Designing a nanobody against a MoaD/ThiS family protein

The target was a MoaD/ThiS family protein, from a group of small sulfur carriers. Its site combined hydrophobic loop and strand residues with exposed backbone and charged side chains.

Target sequence: MLVRVLLFAACRRAVENKDSIVVEVPAELDNDGREYCTVETLRKRLPEVLQKLAAHSAVAVNLEYAEAWQRVYSQDEVALIPPVSGG

Starting nanobody: DVQLQASGGGSVQAGGSLRLSCVASQNIDDFYIMGWYRQVPGSQRERVALIYAYSGNYAGSVEGRFTISRDNAKNSIYLQMNNLKPEDSAVYYCRAFGGGSYWGQGTQVTVSS

The predicted pose of the binder on its target:
């Protein structure tokens, strides 16, 4: 399945200032036969250039902070939210 | 609980400019993601622009024409919309996210050809 990941700050700079990337992740099926993944699986599939930044970043699903076990569907917008400097 | 008030909508001819403002009821610091969504009748709301700290994120359809900015002293974000096109006509909604998700009331933007 394909998941769009919105990028900000250092994460955006790491991918040539693109506003988002599309990540291919292994899918599971829910009871209605729709594809989903977990936030944990999505983190593991992020491009290598983003792995260290992602370890220090929060994940939001449709702009709500998400736990590792939370489901992500292909239509969801995921954001990778790095810590703010000085913050 | 954050209340958001959007303003600055109106009618302009294609090629024109508008500036939307969104004022929050409490201090919006760098930890809030804020931004703008828009909706035409019969469609879902779509992302236009988001800002986190001072880092903007734009939908492809508005990149290079729209600029989002933040003024923490005024608890506000702004959307400068340049080179407006008829397809930009929509109700624009301000959104804030920082521990909860909050929406403002819409402001109408109408661009005539």
């Amino acid at each position: 399945m394909l998941v769009r990941v919105l990028l900000f700050a250092a994460c955006r700079r790491a991918v040539e200032n693109k506003d988002s990337i599309v990540v291919e992740v292994p899918a599971e099926l829910d009871n209605d036969g729709r594809e989903y993944c977990t936030v944990e699986t999505l983190r593991k599939r992020l491009p290598e250039v983003l792995q260290k930044l992602a370890a220090h970043s929060a994940v939001a699903v449709n702009l709500e902070y998400a736990e590792a076990w939370q489901r992500v569907y292909s239509q969801d917008e995921v954001a990778l939210i790095p810590p703010v400097s000085g913050g | 609980d954050v209340q958001l008030q959007a303003s600055g909508g109106g009618s302009v001819q294609a090629g024109g400019s508008l500036r939307l403002s969104c004022v929050a009821s409490q201090n919006i610091d760098d930890f809030y993601i804020m931004g703008w969504y828009r909706q035409v009748p019969g469609s879902q709301r779509e992302r236009v622009a988001l800002i986190y700290a001072y880092s903007g994120n734009y939908a492809g359809s508005v990149e290079g024409r729209f600029t989002i900015s933040r003024d923490n002293a005024k608890n506000s974000i702004y959307l400068q919309m340049n080179n407006l096109k008829p397809e930009d006509s929509a109700v624009y909604y301000c959104r804030a996210f920082g521990g909860g998700s909050y929406w403002g009331q819409g402001t109408q933007v109408t661009v005539s050809s």

Numbering runs sequentially along each chain, without an antibody scheme. Mutated residues are always the binder's, and their contact partners the target's. Initially, the binder's CDR1 lay against target Leu63, Ile81 and Val84, CDR2 around target Phe8, and CDR3 along target Asn62 to Tyr65. All structures were predicted, and every binding outcome was computed from them rather than measured.

Candidate 1. D30Q/Y58I/R95K changed the starting design, our first reference. Asp30 had touched Val84, Tyr58 had grazed Asp19, and Arg95 had contacted Leu63 and hydrogen-bonded to the Asn62 backbone. With these mutations in place, predicted binding fell. No reliable pose emerged, so contacts could not explain why.

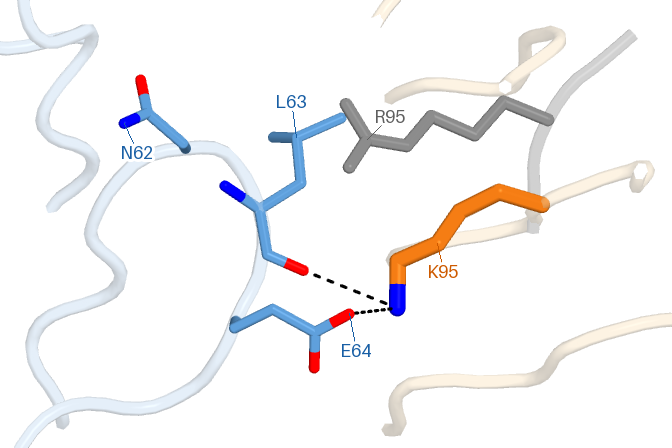
R95K beside target Asn62, Leu63 and Glu64, with the old side chain gray, the new one orange and target residues blue. These views use one predicted model apiece and draw its polar contacts as dashes; a bond that most other predictions lack is treated as absent in the text.

Candidate 2. F31W/S101Y enlarged Phe31, which rested on Val84, and Ser101, which brushed Leu63 and Glu64. When these went into the binder, predicted affinity held, and the reference stayed. Trp31 found no steady partner and Tyr101 only grazed Glu64, suggesting that the extra bulk added little.

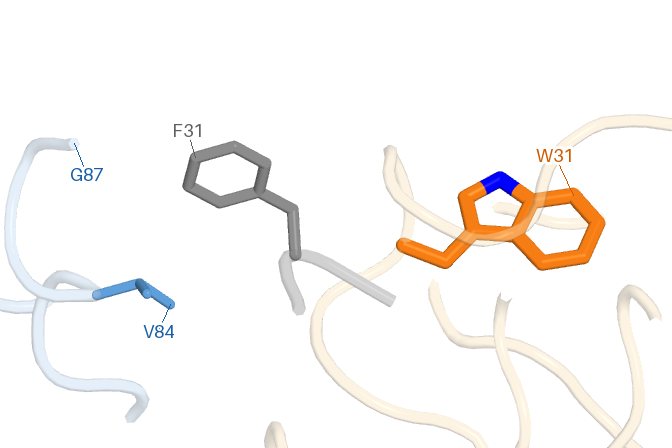
F31W with target Val84 and Gly87.

Candidate 3. A53E/S55E put two acids into CDR2. Ala53 had lacked a steady contact, while Ser55 had touched Phe8 and Ala9 and bonded to the latter's backbone. The pair greatly strengthened predicted binding and entered the reference. Glu55 kept that backbone bond and formed a salt bridge with Arg12, whereas Glu53 only skimmed Val84 and Ser85. Pairing an acid with this helical arginine probably helped, although neither mutation was tested alone.

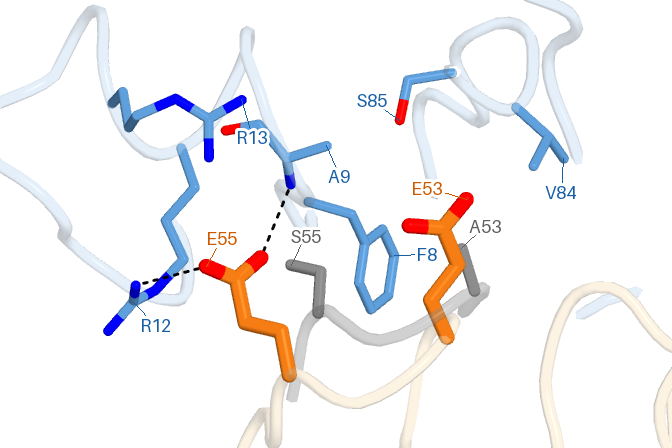
A53E/S55E with target Ala9, Arg12, Arg13, Val84 and Ser85.

Candidate 4. Y32R/Y52F replaced Tyr32, which lay on Val84, and Tyr52, which touched Phe8, Ala9 and Pro82 and bonded to the Pro82 backbone. Relative to the reference, this candidate was predicted to bind better, and replaced it. Phe52 still packed against Phe8 and Pro82, while Arg32 now bonded to the Pro82 backbone, perhaps making the hydroxyl at 52 dispensable.

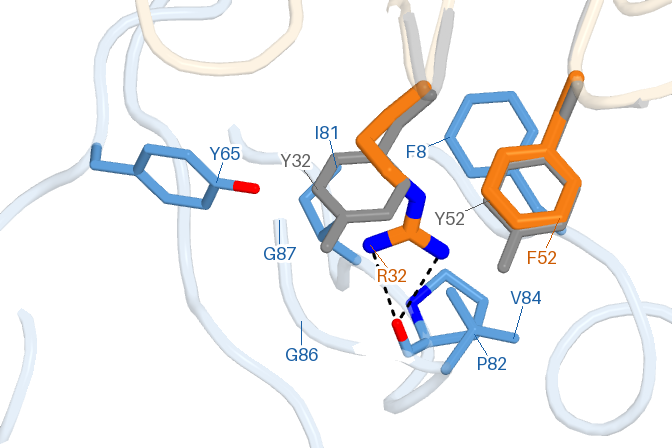
Y32R/Y52F with target Phe8, Pro82 and Val84.

Candidate 5. R32V/I33L/F97L altered Arg32, bonded to the Pro82 backbone; Ile33, against Phe8 and Leu63; and Phe97, against Leu63, Tyr65 and Ile81. Introducing them raised predicted affinity, and all three were carried forward. Val32 and Leu33 both reached Ile81, Leu33 kept the earlier partners, and Leu97 retained Leu63 and Tyr65. Binder Phe52 also gained Ala9 and Val84. Together, the aliphatic side chains seemed to fit this hydrophobic surface better.

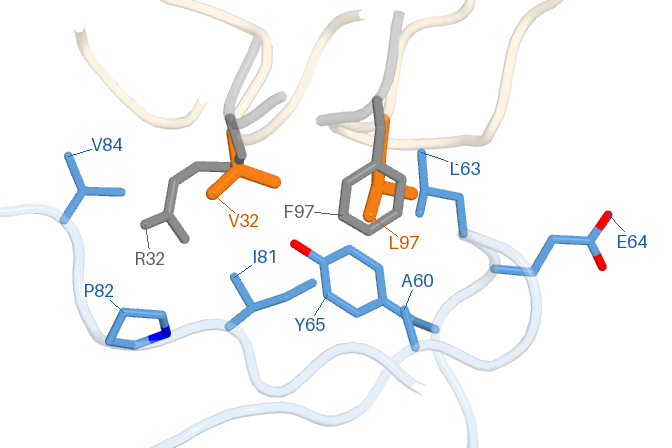
R32V/F97L with target Leu63, Tyr65, Ile81 and Pro82.

Candidate 6. N57S/Y58M replaced Asn57, which touched Phe8 and Asp19 and bonded to the Leu7 and Asp19 backbones, and Tyr58, whose own backbone bonded to Asp19. With the pair in place, modelled binding fell. Both new residues merely grazed Asp19. Serine may have been too short to bridge the two backbone sites.

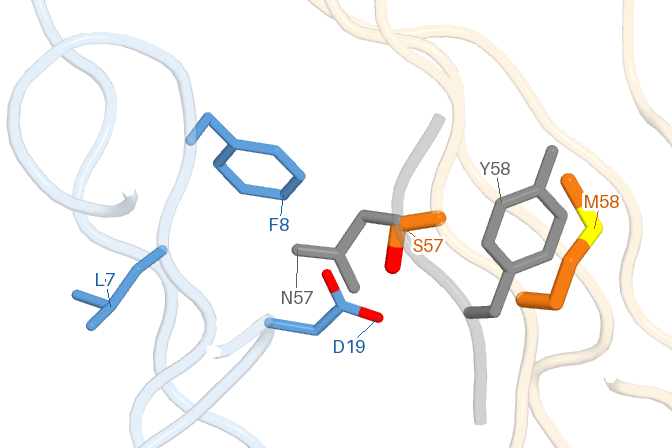
N57S/Y58M with target Leu7, Phe8 and Asp19.

Candidate 7. D30N/M34L changed two CDR1 residues without steady target contacts. When they went in, expected affinity stayed about level, and neither was kept. Both positions remained off the interface. Binder Glu55 lost its salt bridge to Arg12, apparently at little cost.

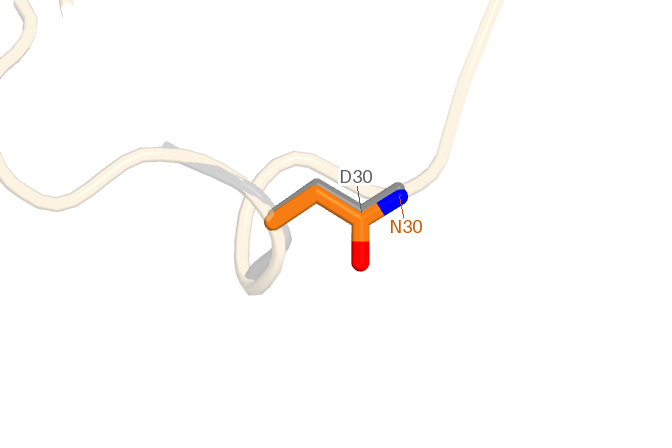
D30N, with no target residue close enough to draw.

Candidate 8. F52I/N57D/L97K changed Phe52, against Phe8, Ala9, Pro82 and Val84; Asn57, bonded to Leu7 and Asp19; and Leu97, against Leu63 and Tyr65. The set sharply weakened predicted binding. Without a dependable pose, any explanation was conjecture: a lost aromatic ring, an acid facing target Asp19, or a charge on a hydrophobic patch.

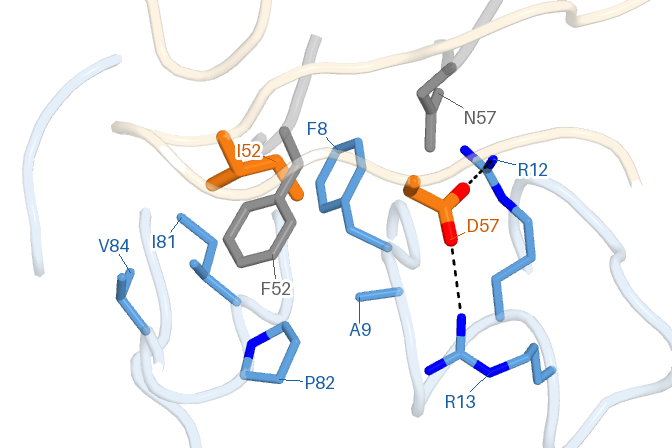
F52I/N57D with target Phe8, Ala9, Arg12 and Pro82.

Candidate 9. N57I/Y58S replaced Asn57, bonded to the Leu7 and Asp19 backbones, and Tyr58, also bonded to Asp19. Relative to the reference, it was predicted to bind far worse. Ile57 packed against Phe8, Arg12 and Asp19, while Ser58 scarcely reached Asp19. Packing apparently could not replace the hydrogen bonds.

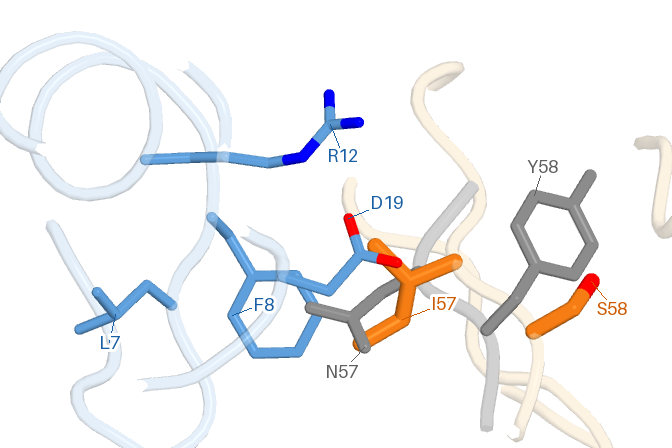
N57I/Y58S with target Leu7, Phe8, Arg12 and Asp19.

Candidate 10. F52M/S101L exchanged the Phe52 ring, set among Phe8, Ala9, Pro82 and Val84, and Ser101, now bonded to the Leu63 backbone. Introducing them lowered computed affinity. Met52 traded Ala9 for Ile81, and Leu101 touched Glu64 without the hydrogen bond. Binder Val32 and Leu33 both lost Ile81, suggesting a disturbed hydrophobic cluster.

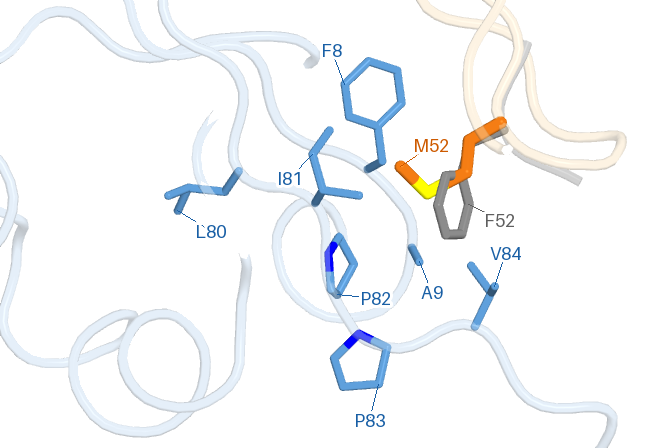
F52M with target Phe8, Ala9, Ile81, Pro82 and Val84.

Candidate 11. R95K/G98N altered CDR3. Arg95 had bonded to the Asn62 backbone, touched Leu63 and formed a salt bridge with Glu64; Gly98 had brushed Tyr65. With both mutations in place, predicted binding fell. Lys95 kept Leu63 and the salt bridge but lost Asn62, while Asn98 gained Tyr65 packing and a backbone bond to Leu63. Charge alone may not have replaced arginine's hydrogen bonding, though some packing elsewhere was also lost.

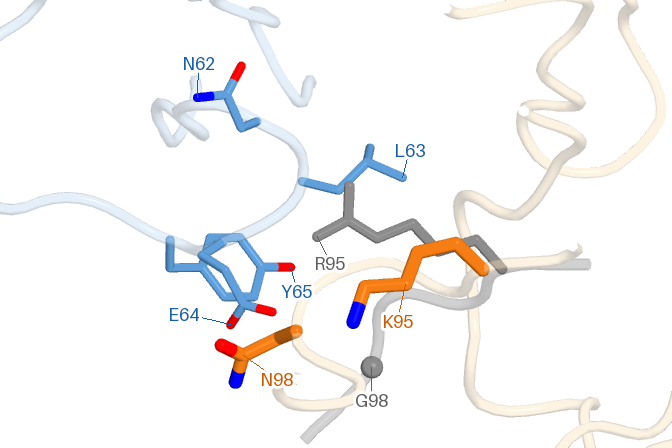
R95K/G98N with target Asn62, Leu63, Glu64 and Tyr65.

Candidate 12. E55S/L97F restored two starting residues. Glu55 had bonded to the Ala9 backbone and paired with both Arg12 and Arg13; Leu97 had touched Leu63 and Tyr65. When these reversions went in, predicted affinity dropped steeply. Ser55 only brushed Ala9, whereas Phe97 kept both partners and added Glu64. The lost Glu55 interactions were therefore the likelier cause.

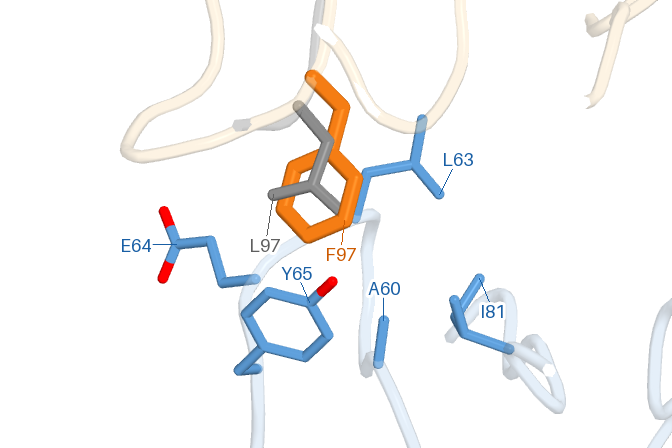
L97F with target Leu63, Glu64 and Tyr65.

Candidate 13. E53G/N57L removed Glu53, which now touched Val84 and bonded to the Ser85 backbone and side chain, and Asn57, bonded to Leu7 and Asp19. The pair weakened modelled binding. Gly53 had no lasting contact, and Leu57 only packed against Leu6, Phe8 and Asp19. Missing hydrogen bonds at either position could have been responsible.

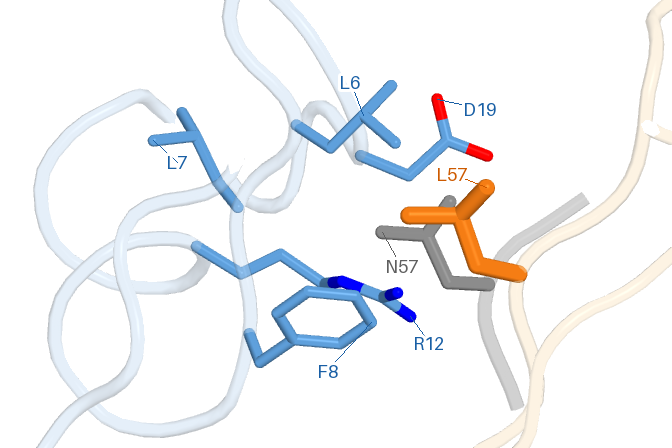
N57L with target Leu6, Leu7, Phe8 and Asp19.

Candidate 14. E55Y/Y58F replaced Glu55, the partner of Ala9, Arg12 and Arg13, and Tyr58, bonded to Asp19. Compared with the reference, it was expected to bind much worse. Tyr55 lay against Ala9 and Arg12 and hydrogen-bonded to Arg13, but could form no salt bridge. Phe58 hardly met Asp19, and binder Asn57 lost its Leu7 bond. Losing the negative charge probably mattered.

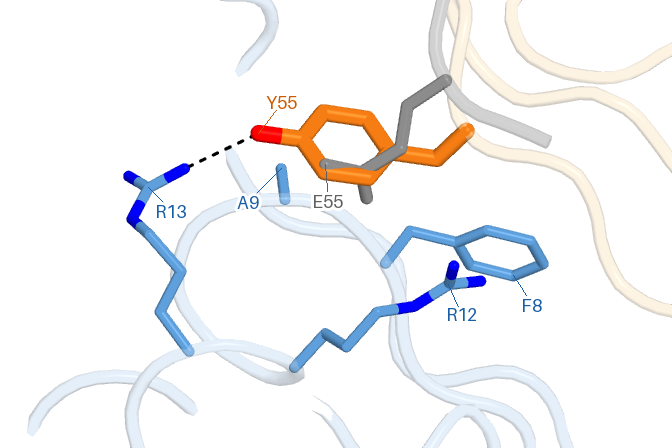
E55Y with target Ala9, Arg12 and Arg13.

Candidate 15. E53L/N57L/R95Q changed three polar residues: Glu53 at Val84 and Ser85, Asn57 at Leu7, Phe8 and Asp19, and Arg95 at Asn62 to Glu64. Introducing them greatly lowered predicted affinity. Leu53 touched Val84, Leu57 touched Leu6, Phe8 and Asp19, and Gln95 touched Leu63. None kept a polar bond, which likely explained the loss.

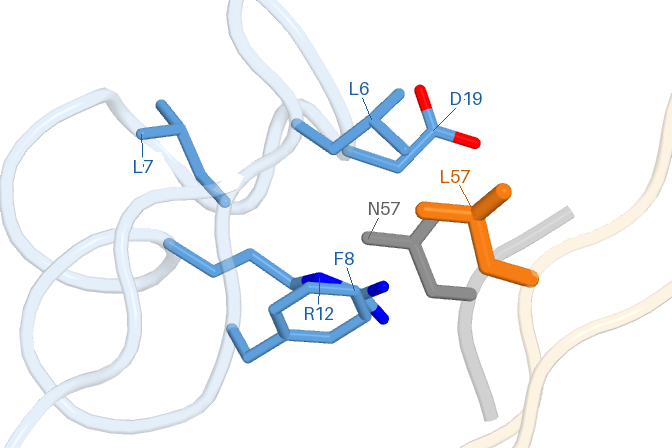
N57L with target Leu6, Phe8, Arg12 and Asp19.

Candidate 16. E53I/Y58E/R95Y replaced the residues hydrogen-bonded to Ser85, Asp19 and Asn62, respectively. With these in place, computed binding fell sharply. Ile53 and Glu58 had no stable partners, and Tyr95 bonded to the Leu63 backbone but lacked the Glu64 salt bridge. Binder Glu55 also lost its bonds to Ala9 and Arg12. The losses probably added up, and Glu58 may have been repelled by Asp19.

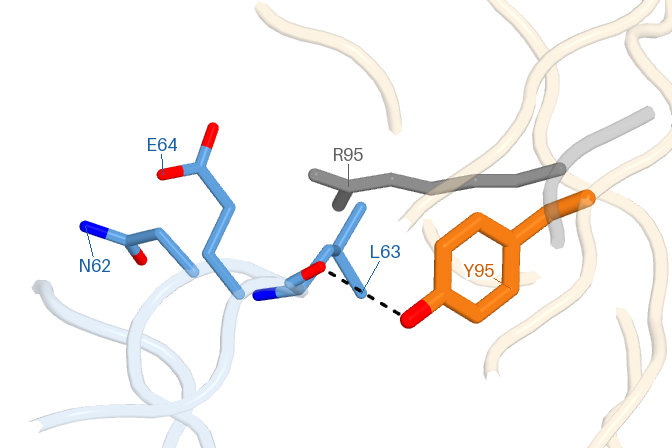
R95Y with target Asn62, Leu63 and Glu64.

Candidate 17. L50M/Y58D/S101Q altered Leu50, against Phe8 and Leu63; Tyr58, bonded to Asp19; and Ser101, bonded to the Leu63 backbone. When these went in, predicted affinity fell. Met50 kept only Phe8, Asp58 grazed Asp19, and Gln101 bonded to Glu64 instead. Reduced hydrophobic packing or an acid near Asp19 may have outweighed new contacts from binder Tyr37 to Leu63 and Glu77.

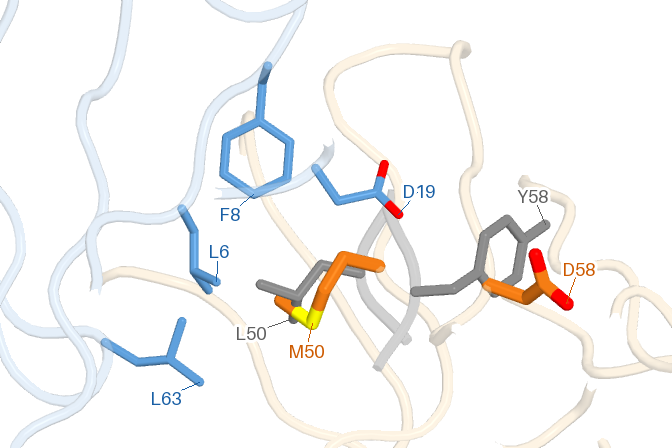
L50M/Y58D with target Leu6, Phe8, Asp19 and Leu63.

Candidate 18. F52Y/R95S changed Phe52, against Phe8, Ala9, Pro82 and Val84, and Arg95, which engaged Asn62 to Glu64. The pair weakened predicted binding. Tyr52 kept the packing and added bonds to the Pro82 and Pro83 backbones, but Ser95 scarcely reached Leu63, and binder Glu53 lost its Ser85 bonds. Removing arginine was a plausible cause, though not an isolated one.

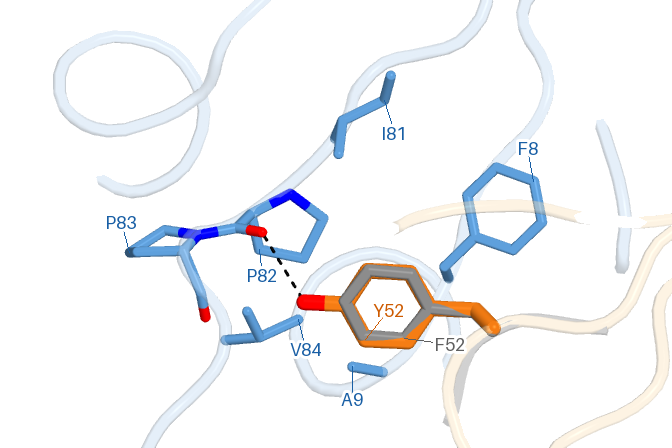
F52Y with target Phe8, Pro82, Pro83 and Val84.

Candidate 19. L33M/L50F/F52Y changed three residues packed against Phe8. Leu33 and Leu50 also shared Leu63, while Phe52 reached Ala9, Pro82 and Val84. Relative to the reference, it was predicted to bind far worse. Met33 kept its partners and Tyr52 bonded to the backbone from Pro82 to Val84, but Phe50 lost Phe8 and binder Val32 lost Ile81. Crowding in the cluster may have cost more than the new bonds returned.

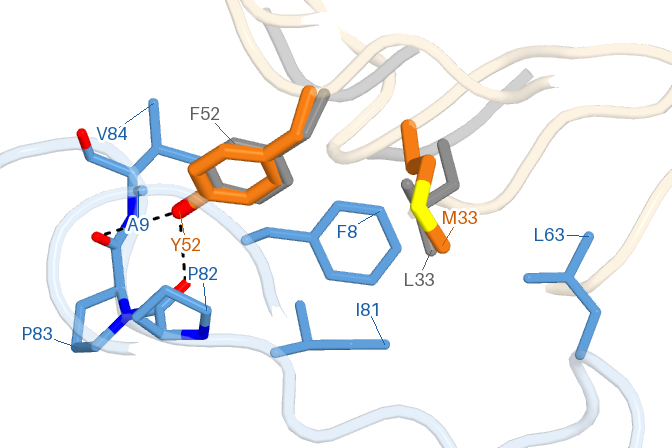
L33M/F52Y with target Phe8, Leu63, Ile81 and Pro82.

The best design overall was candidate 5, carrying Y32V/I33L/Y52F/A53E/S55E/F97L. Its interface was modelled with confidence, and it was predicted to bind far better than the start.

Final sequence: DVQLQASGGGSVQAGGSLRLSCVASQNIDDFVLMGWYRQVPGSQRERVALIFEYEGNYAGSVEGRFTISRDNAKNSIYLQMNNLKPEDSAVYYCRALGGGSYWGQGTQVTVSS

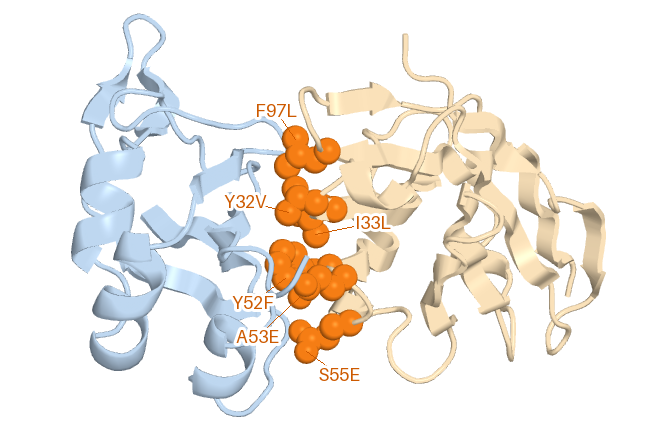
The final complex, with the target pale blue, the binder pale orange and side chains differing from the start as orange spheres.

The predictions favored a hydrophobic center with polar anchors around it, although mutations always came in groups, so individual preferences remained inferences. In the center, aliphatic binder residues at 32, 33, 50 and 97, with phenylalanine at 52, covered target Phe8, Leu63, Tyr65, Ile81, Pro82 and Val84.

Around it, they favored binder Glu55 facing target Arg12 and Arg13, binder Asn57 bonding to the target backbone at Leu7 and Asp19, and binder Arg95 engaging target Asn62 and Glu64. Binder Glu53, Tyr58 and Ser101 added hydrogen bonds, and framework Arg47, never varied, paired with target Glu77. The predictions argued against removing the charge at 55, replacing Asn57 or Arg95, trading polar anchors for hydrophobic contact, or adding bulk around target Phe8.